# Stepwise mutation of an antibody Fv against HypC

The target was HypC, a bacterial protein that helps assemble the metal center of [NiFe] hydrogenases.

Target sequence: MCLAIPGELVELVEKHGLRFGKVRFAGVSREVCMEYQPQAQIGDFVLVHVGFAISTIDREEAAKAWEVLEALGQTEELRDGLEER

Starting Fv: VH: DVQLQESGPSLVKPSQTLSLTCSVTGDSITFGFWSWIRKFPGNRLEYMGYVFFKGLTNYNPSLKSRISITRDTSKNQYYLDLNSVTTEDTATYYCANLVDFYWGQGTLVTVSA VL: DIVLTQSPATLSVTPGNSVSLSCRASQSVRKMLHWYQQKSHESPRLLIKYASTLESGIPSRFRGRGRGTRFRLSINSVETEDFGMYFCQQMDPYTVTFGGGTKLEIK

This is the structural model for those sequences.
Amino acid sequence: MCLAIPGELVELVEKHGLRFGKVRFAGVSREVCMEYQPQAQIGDFVLVHVGFAISTIDREEAAKAWEVLEALGQTEELRDGLEER
Amino acid sequence: DVQLQESGPSLVKPSQTLSLTCSVTGDSITFGFWSWIRKFPGNRLEYMGYVFFKGLTNYNPSLKSRISITRDTSKNQYYLDLNSVTTEDTATYYCANLVDFYWGQGTLVTVSA
Amino acid sequence: DIVLTQSPATLSVTPGNSVSLSCRASQSVRKMLHWYQQKSHESPRLLIKYASTLESGIPSRFRGRGRGTRFRLSINSVETEDFGMYFCQQMDPYTVTFGGGTKLEIK
């Protein structure tokens, strides 16, 4: 299963001969390689994995992806166990 | 300036769990892909795995039965636990962010009776 | 799995001469290939990112070329501080691998 973080594409820039974008995730922004989503436009939502946009989705799909990600994150924490550090 | 710093024991006995901490300053670990890499004697580098948003992980399949990578965002730290070590796990261990190209200094861990 | 094969395993050169190191990928990695230098007891030092972009602070005698499956790192007029190990590394959305390395040593 490929786990990805949904975010909004808010800027596009060319770097290193490649398309990059600024993607906003719940108030935090990161630079993302857009080479696998050549048709994505500012205002679109993307799924991001390991610094790459791997899918372009709409706002409703992004909201659903957030719900799944939060549920999986809570499940993973419970299954892996939490140890005091 | 983003800095990554490994800490933990330099000597671990066979069959024990190797436990390391990566302390990150200059960026939040909440979003991003925070990895462990090791270099064996003989200069072979091995990607071990990463932890990212919500504590989700991806592991090198060769280690999946023994590895756990976790994080504590309140301390801005992430951790490596490698179970049931043998002398073959002797290596220099690095924390790294391969998306943004940050590397720690590395810490040598020797597994010896 | 993407395999990165570096050649040669060892390259002996007299300072002042130029060299070229090879990295071959088992399938296309586009431009998602990076080059590192590593000297004894140091962490890897990024030289070239995305096949051809020189990292800030790296001397211009280093040059990366390639796309797809065949990549080269060139060092024009090798200096004594250039001796050490060189690794290629790829990352695509699904995999991270390192090459086996090339040792650059004085002839």
């Amino acid at each position: 299963m490929c786990l990805a973080i949904p975010g909004e594409l808010v800027e596009l820039v060319e770097k290193h001969g490649l398309r990059f974008g600024k993607v906003r995730f719940a108030g935090v922004s990161r630079e993302v390689c857009m080479e696998y989503q050549p048709q994505a436009q500012i205002g679109d939502f993307v799924l991001v994995h390991v610094g790459f946009a791997i899918s372009t989705i709409d706002r409703e799909e992004a909201a659903k992806a957030w719900e799944v990600l939060e549920a999986l994150g809570q499940t993973e924490e419970l299954r892996d166990g939490l140890e005091e550090r | 300036d983003v800095q990554l710093q490994e800490s933990g024991p330099s000597l671990v006995k066979p069959s024990q769990t190797l436990s390391l901490t990566c302390s990150v300053t200059g960026d939040s670990i909440t979003f991003g892909f925070w990895s462990w890499i090791r270099k064996f004697p003989g200069n072979r580098l091995e990607y071990m795995g990463y932890v990212f948003f919500k504590g989700l992980t991806n592991y090198n399949p060769s280690l999946k039965s023994r590895i756990s990578i976790t994080r504590d965002t309140s301390k801005n730290q992430y951790y490596l636990d490698l179970n049931s070590v043998t002398t073959e796990d002797t290596a220099t261990y690095y924390c790294a962010n391969l998306v943004d190209f940050y590397w720690g200094q590395g810490t040598l861990v020797t597994v010896s009776a | 799995d993407i395999v990165l094969t570096q050649s040669p395993a060892t390259l002996s050169v007299t300072p002042g001469n130029s060299v070229s190191l090879s990295c071959r990928a088992s399938q296309s990695v586009r431009k998602m290939l990076h080059w590192y230098q590593q000297k004894s007891h140091e962490s890897p030092r990024l030289l070239i990112k995305y096949a051809s972009t020189l990292e800030s602070g790296i001397p211009s005698r280093f040059r990366g070329r390639g796309r797809g499956t065949r990549f080269r790192l060139s060092i024009n007029s090798v200096e004594t501080e250039d001796f050490g190990m060189y690794f290629c590394q790829q990352m695509d959305p699904y995999t991270v691998t390192f090459g086996g390395g090339t040792k650059l040593e004085i002839k």

Binder residues carry the prefix VH or VL and are numbered sequentially along each chain; residues without a prefix belong to the target. All structures and changes in binding were computed, and none was checked by experiment.

The site centered on H49 and the loop residue V50, which both antibody chains contacted. On one side, VH met a hydrophobic surface formed by L3, the strand residues I5 and F25, and the helix residues W66, L69 and L72. On the other, VL covered H16, L18, F20, E35, Y36, F52 and I54. The starting Fv served as the initial running best.

## Step 1: VL Y94R

Variant VL Y94R was predicted to be a severely compromised binder. The CDR-L3 tyrosine had rested against C2, near the target's N terminus, whereas the arginine variant could not be placed reliably on the target. A flexible, charged side chain was probably a poor substitute for the ring, and the mutation was discarded.

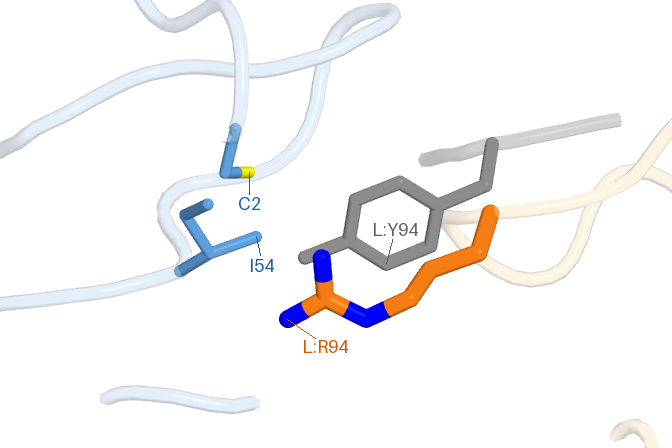
VL Y94R near C2 and I54, with the old side chain in gray, the new one in orange and target residues in blue. Each close-up shows one of several predicted models, with close polar atoms joined by dashes; a bond that most other predictions lack is treated as absent in the text.

## Step 2: VL D92S

For VL D92S, the prediction was essentially unchanged binding. This CDR-L3 aspartate only grazed Y36 and F52, and serine did the same. The negative charge apparently contributed little here, and the running best stayed as it was.

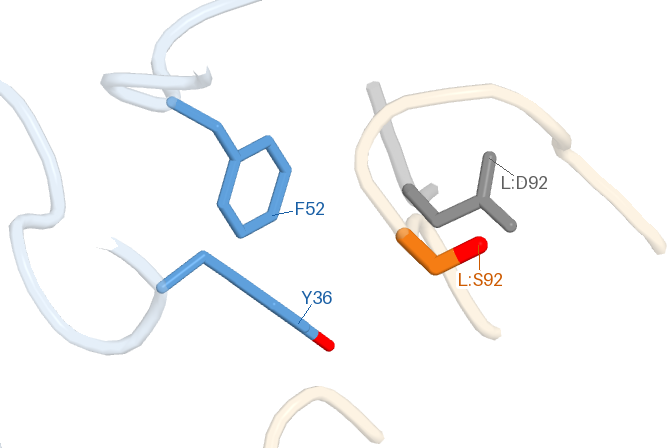
VL D92S beside Y36 and F52.

## Step 3: VH F31H

The VH F31H variant seemed, by computation, to bind far less strongly than the running best. In CDR-H1, the phenylalanine had lain against F25 and V28; with histidine, no dependable complex emerged. Histidine is smaller and more polar, which plausibly made it a poor partner for this hydrophobic patch. Phenylalanine was retained.

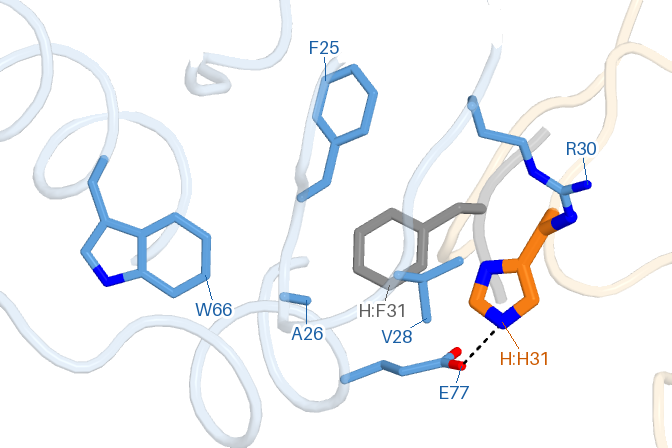
VH F31H with target residues including F25, V28, R30 and W66.

## Step 4: VH Y50D, VL R30Y and VL Y94M

Against the target, the variant combining VH Y50D, VL R30Y and VL Y94M was predicted to perform far worse than the running best. VH Y50, in CDR-H2, had hydrogen-bonded to H49 and touched V50. VL R30, in CDR-L1, had leaned on Y36, and VL Y94 on C2.

The variant's binding mode was unresolved. Putting a short, charged aspartate beside V50 could have been costly, but no single mutation could be blamed. All three were dropped.

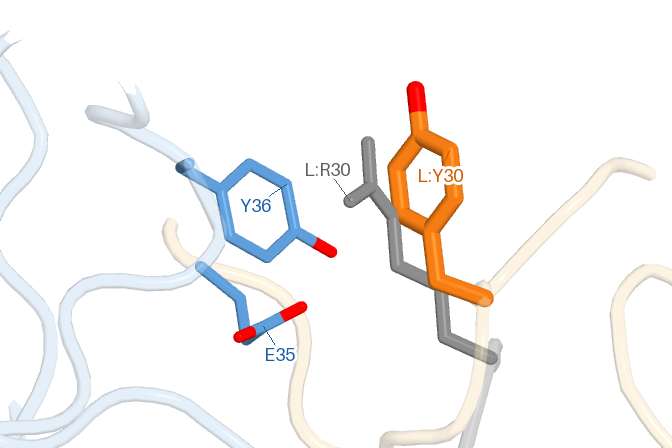
VL R30Y, one of this step's mutations, beside E35 and Y36.

## Step 5: VL M91L

VL M91L made the Fv bind better in the model. Both methionine and leucine at this CDR-L3 position contacted V50, so the partner did not change. New interactions appeared across the interface: VH K54 formed a salt bridge with E70, while E76 gained a salt bridge from VH R71 and a hydrogen bond from the VH G55 backbone.

The branched, less flexible leucine may have seated the Fv better around V50, although the local contacts alone did not explain the gain. This variant became the running best.

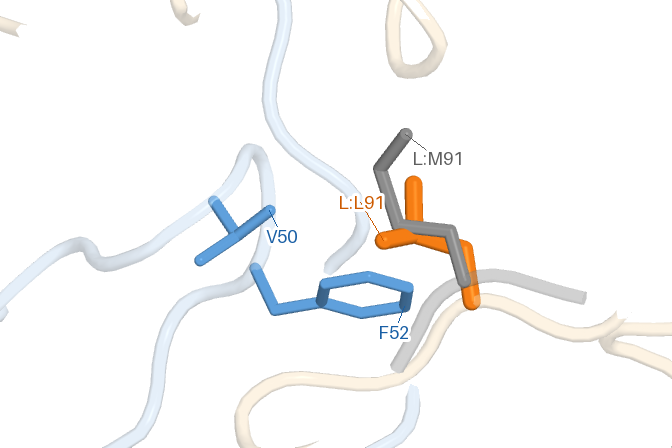
VL M91L beside V50 and F52.

## Step 6: VL P93I

With VL P93I, predicted affinity fell sharply. The proline had nestled against Y36, F52 and I54, and the isoleucine variant had no trustworthy placement. Hydrophobicity alone was evidently insufficient. Proline also restricts the backbone and may have held CDR-L3 in the shape this surface required, so it stayed.

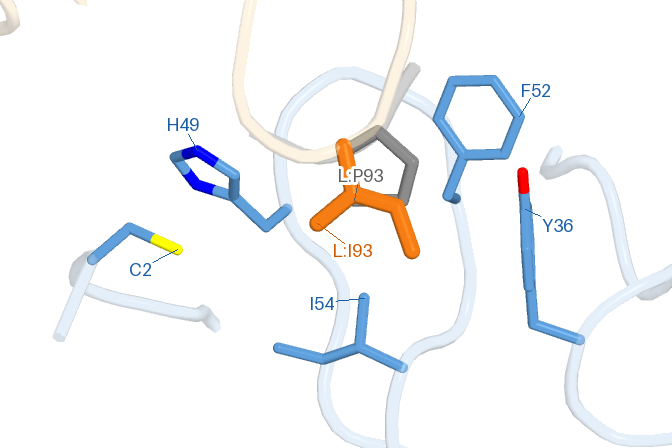
VL P93I with nearby target residues, including Y36, H49, F52 and I54.

## Step 7: VH F33L

Variant VH F33L behaved in the calculation as a badly impaired binder. The CDR-H1 phenylalanine had covered H49 and V50 at the center of the site, and without it the complex became uncertain. Leucine probably lacked the reach and flat face of an aromatic ring. The mutation was rejected.

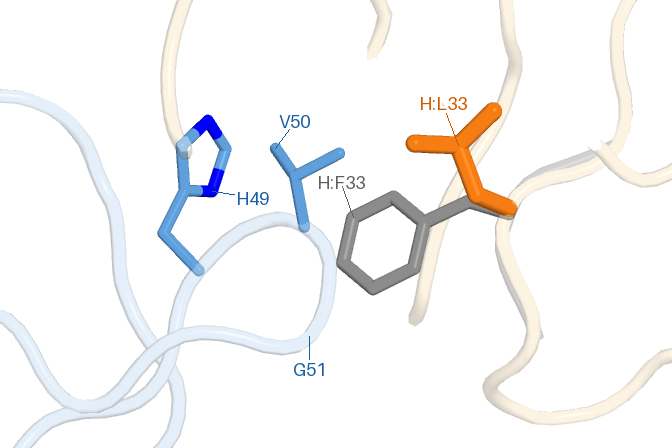
VH F33L near H49, V50 and G51, with the variant laid onto the earlier design's pose.

## Step 8: VH F31V, VH L56F and VL R30L

The net prediction for VH F31V, VH L56F and VL R30L together was poorer binding. The Fv shifted on the target, and VH V31 touched G81 instead of F25 and V28. In CDR-H2, VH F56 kept the leucine's contact with L3 but lost L72. VL L30 still met Y36 but could not reproduce the arginine's hydrogen bond to the E35 backbone.

VL M32 gained a contact with C33, but VH K54 lost E70 and G73, and VH G55 lost its bond to E76. The cost could not be divided among the mutations, and none was kept.

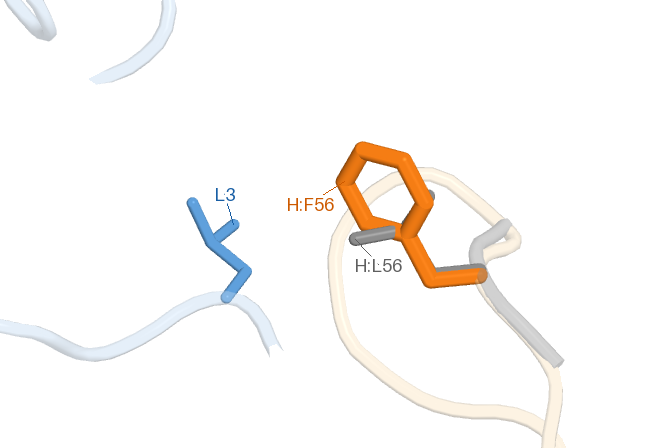
VH L56F beside L3, with the old binder laid onto the new pose.

## Step 9: VL L91W

The model suggested that VL L91W bound much less strongly than the running best. Leucine had fitted against V50, but tryptophan yielded no credible arrangement of the complex. Since methionine and leucine had both been accommodated, the rigid indole was probably too bulky for the space. Leucine remained.

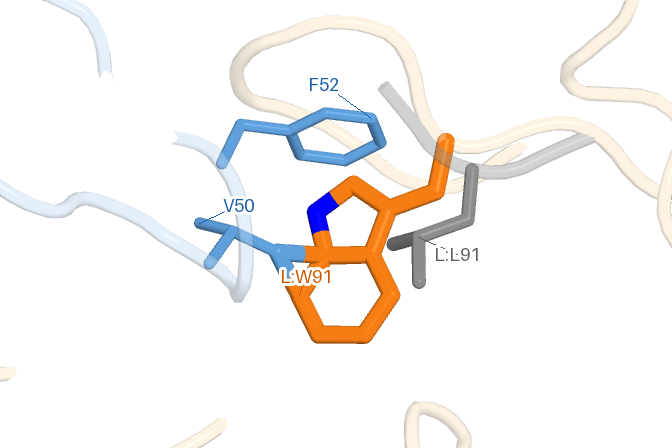
VL L91W beside V50 and F52.

## Step 10: VH F33Y

Against the target, VH F33Y was predicted to outperform the running best. Tyrosine preserved the ring's contacts with H49 and V50 and added hydrogen bonds to H49 and the V50 backbone. Framework residues VH Y79 and VH D81 lost their contacts with the C-terminal R85, without canceling the gain.

Read alongside VH F33L, this suggested that the position needed an aromatic ring and benefited from a hydroxyl able to reach polar partners. The mutation joined VL M91L in the running best.

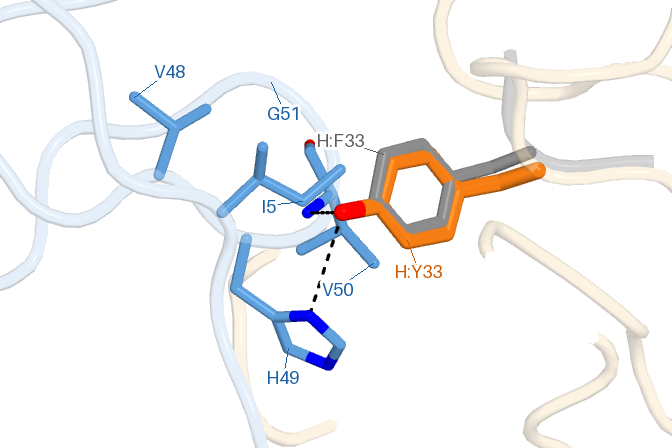
VH F33Y with I5, V48, H49, V50 and G51.

## Step 11: VH F31W

VH F31W left modelled binding about the same. In the running best, the phenylalanine touched only V28, whereas tryptophan also reached I5, F25 and W66. The patch thus appeared to accept a large hydrophobic ring far more readily than histidine, but the broader contact brought no clear benefit. The mutation was not adopted at this step.

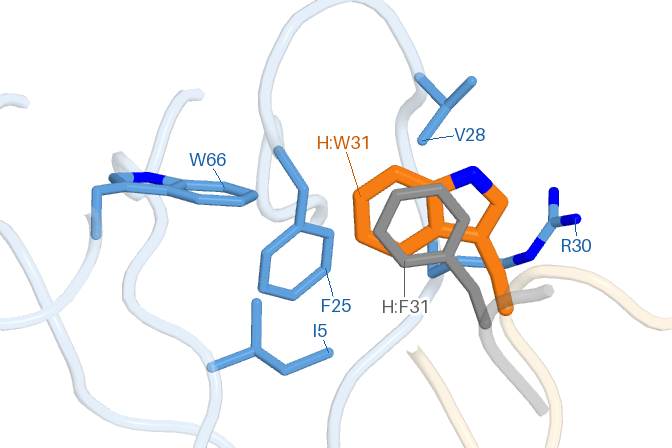
VH F31W among I5, F25, V28, R30 and W66.

## Step 12: VH K54I

Predicted affinity went down with VH K54I. The CDR-H2 lysine had lain against the helix residue G73. Isoleucine instead touched Q74 and hydrogen-bonded to it through its own backbone, while neighboring VH F53 lost W66. A long, positive side chain probably suited this glutamate-rich region better, as the salt bridge to E70 in step 5 had suggested. Lysine was kept.

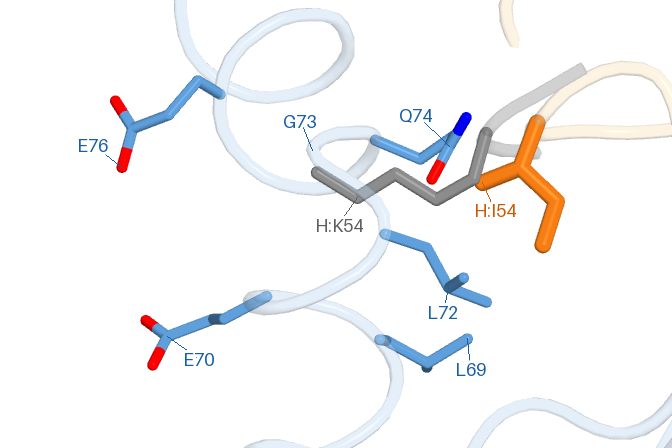
VH K54I near target residues including E70, G73, Q74 and E76.

## Step 13: VL R30Y

On its own, variant VL R30Y was computed to be a weaker binder. Tyrosine gave up the arginine's contact with Y36 to touch and hydrogen-bond to E35. Meanwhile, VL K31 lost its hydrogen bond to the H16 backbone, and VL M32 lost L18. The new bond apparently did not repay the disturbance to the rest of CDR-L1, and arginine stayed.

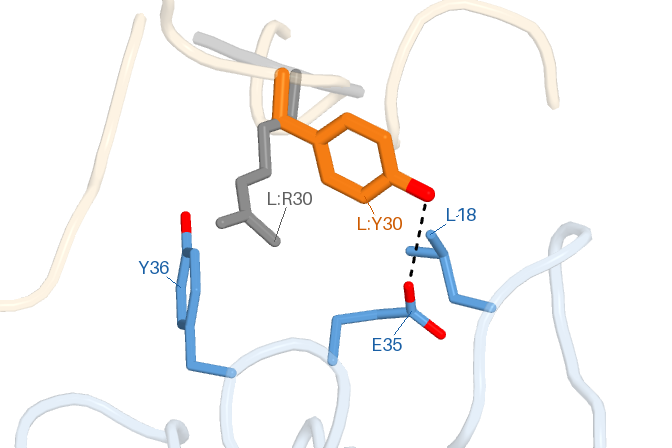
VL R30Y with L18, E35 and Y36.

## Step 14: VH G55D

The predicted result of VH G55D was poorer binding. The CDR-H2 glycine had just brushed E76, and aspartate made no stable target contact. VH F53 exchanged W66 for Q74, while VH D27 gained a salt bridge with R85 and VH T30 a contact with E77.

Aspartate may have been repelled by nearby glutamates, or the loop may have needed glycine's backbone freedom. The running best was unchanged.

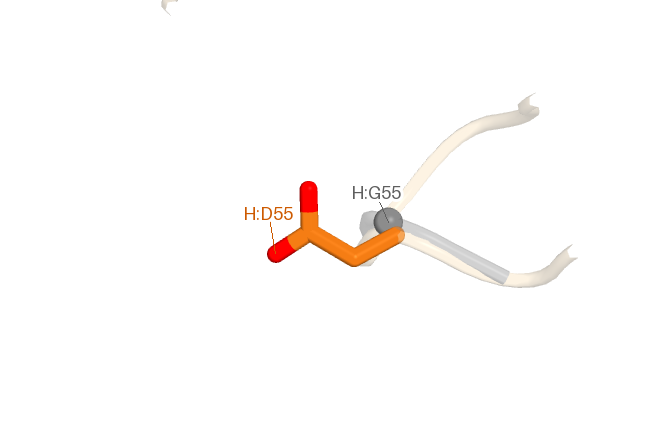
VH G55D, with the old binder laid onto the new pose and no target residue close enough to be drawn.

## Step 15: VL K31P

VL K31P appeared in the model to bind less strongly than the running best. Proline maintained the lysine's contact with L18 but lost its hydrogen bond to the H16 backbone. Proline has no hydrogen-bond donor and may also have constrained CDR-L1 unfavorably. The mutation was set aside.

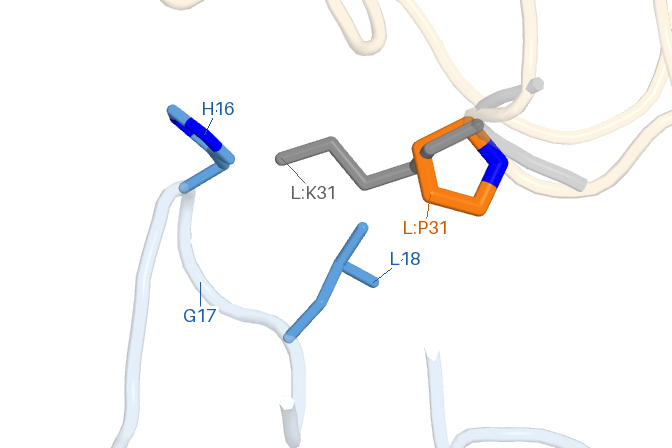
VL K31P beside H16, G17 and L18.

## Step 16: VL T53M

Against the target, VL T53M was predicted to perform on par with the running best. The CDR-L2 threonine had touched and hydrogen-bonded to H16. Methionine lost that bond but spread across K15, H16 and F20. Elsewhere, VL K31 lost its bond to the H16 backbone, VL K49 parted from H16, and VL M32 from L18. Gains and losses seemed to balance, and threonine was retained.

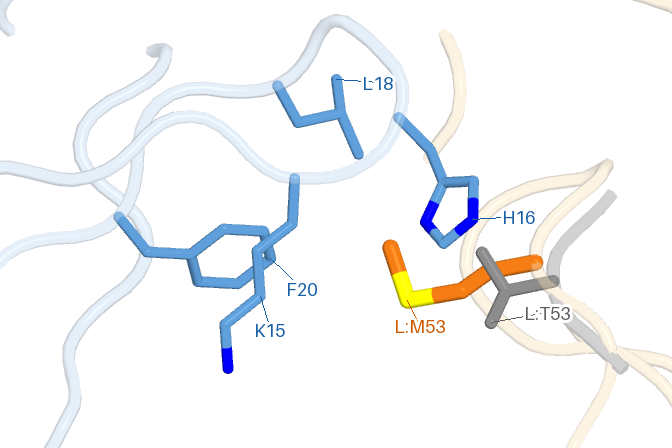
VL T53M with K15, H16, L18 and F20.

## Step 17: VL D92S

Introduced into the current running best, VL D92S again made no real difference to predicted binding. Aspartate and serine both only skimmed Y36, V50 and F52. VH F52 traded H49 for I5, and VL Y94 picked up H49. The position still looked peripheral, and the mutation was not carried forward.

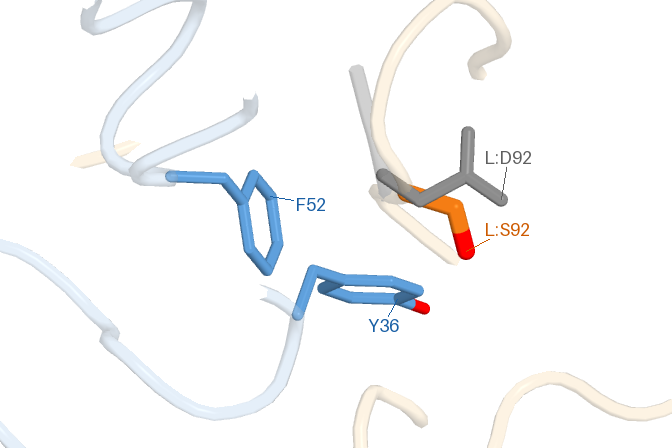
VL D92S beside Y36 and F52.

## Step 18: VH F31W, VL D92T and VL T95S

Combining VH F31W, VL D92T and VL T95S raised predicted affinity. VH W31 contacted I5, F25 and the target's R30, where phenylalanine had touched V28. In CDR-L3, VL T92 remained as marginal as the aspartate, and neither threonine nor serine at VL position 95 held a target contact.

VH F52 gained I5, and VL R30 formed a salt bridge with E35. However, VH Y33 and VH F52 no longer lay against H49, and VH Y50 lost its hydrogen bond to it. Because VH F31W alone had been neutral and the VL mutations were not tested singly, the gain could be credited only to the combination. All three were kept.

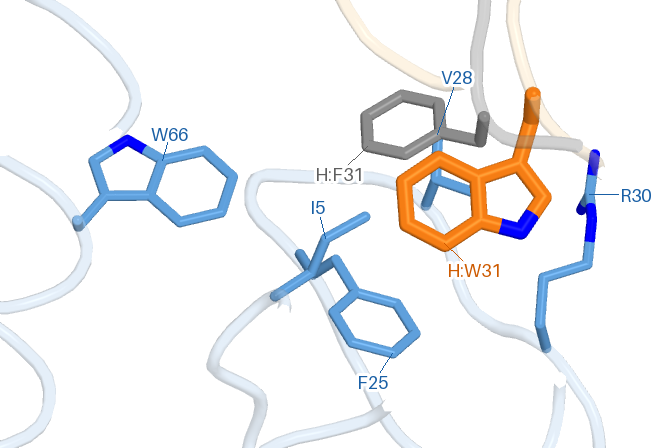
VH F31W, one of this step's mutations, among I5, F25, V28, R30 and W66.

## The final design

The best design overall came from step 18 and carried VH F31W, VH F33Y, VL M91L, VL D92T and VL T95S. It was predicted to bind far better than the starting Fv, although its modelled interface was only moderately certain.

Final Fv: VH: DVQLQESGPSLVKPSQTLSLTCSVTGDSITWGYWSWIRKFPGNRLEYMGYVFFKGLTNYNPSLKSRISITRDTSKNQYYLDLNSVTTEDTATYYCANLVDFYWGQGTLVTVSA VL: DIVLTQSPATLSVTPGNSVSLSCRASQSVRKMLHWYQQKSHESPRLLIKYASTLESGIPSRFRGRGRGTRFRLSINSVETEDFGMYFCQQLTPYSVTFGGGTKLEIK

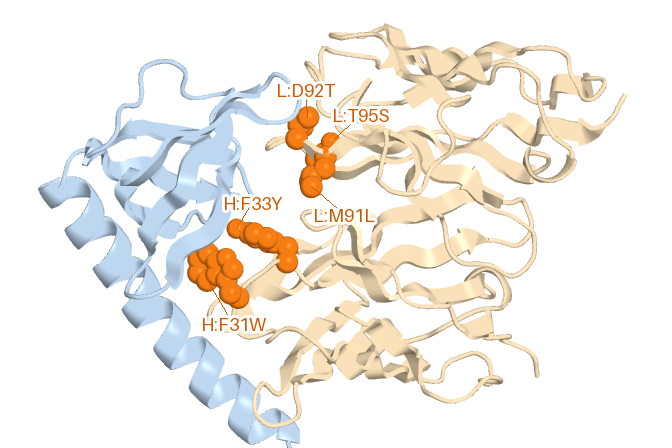
The final complex, with the target in pale blue, the binder in pale orange and side chains that differ from the start as orange spheres.

## What HypC wants from a binder

The predictions favored a close fit around V50, which was surrounded by VH Y33, VH Y50, VH V99 and VL L91. Tyrosine served best at VH position 33, supplying both a ring and a hydrogen bond to the V50 backbone, while VL position 91 favored a medium-sized aliphatic side chain. Nearby, VL P93 suited the surface formed by Y36, F52 and I54.

On the VH side, the models favored phenylalanine or tryptophan at position 31, facing the F25 patch. VH F52, VH F53 and VH L56 covered I5, W66 and L3, and the acidic helical region was best met by VH K54 and VH G55. On the VL side, the models preferred arginine at position 30 beside E35 and Y36, and lysine at position 31 near H16 and L18. VL positions 53 and 92 tolerated the substitutions tried.

The predictions argued against removing the ring at VH position 33, placing histidine at VH position 31, overfilling VL position 91, replacing VL P93 with isoleucine or VL Y94 with arginine, and making VH positions 54 and 55 less positive. Extra contacts alone did not ensure better predicted binding, especially when they displaced those of neighboring residues.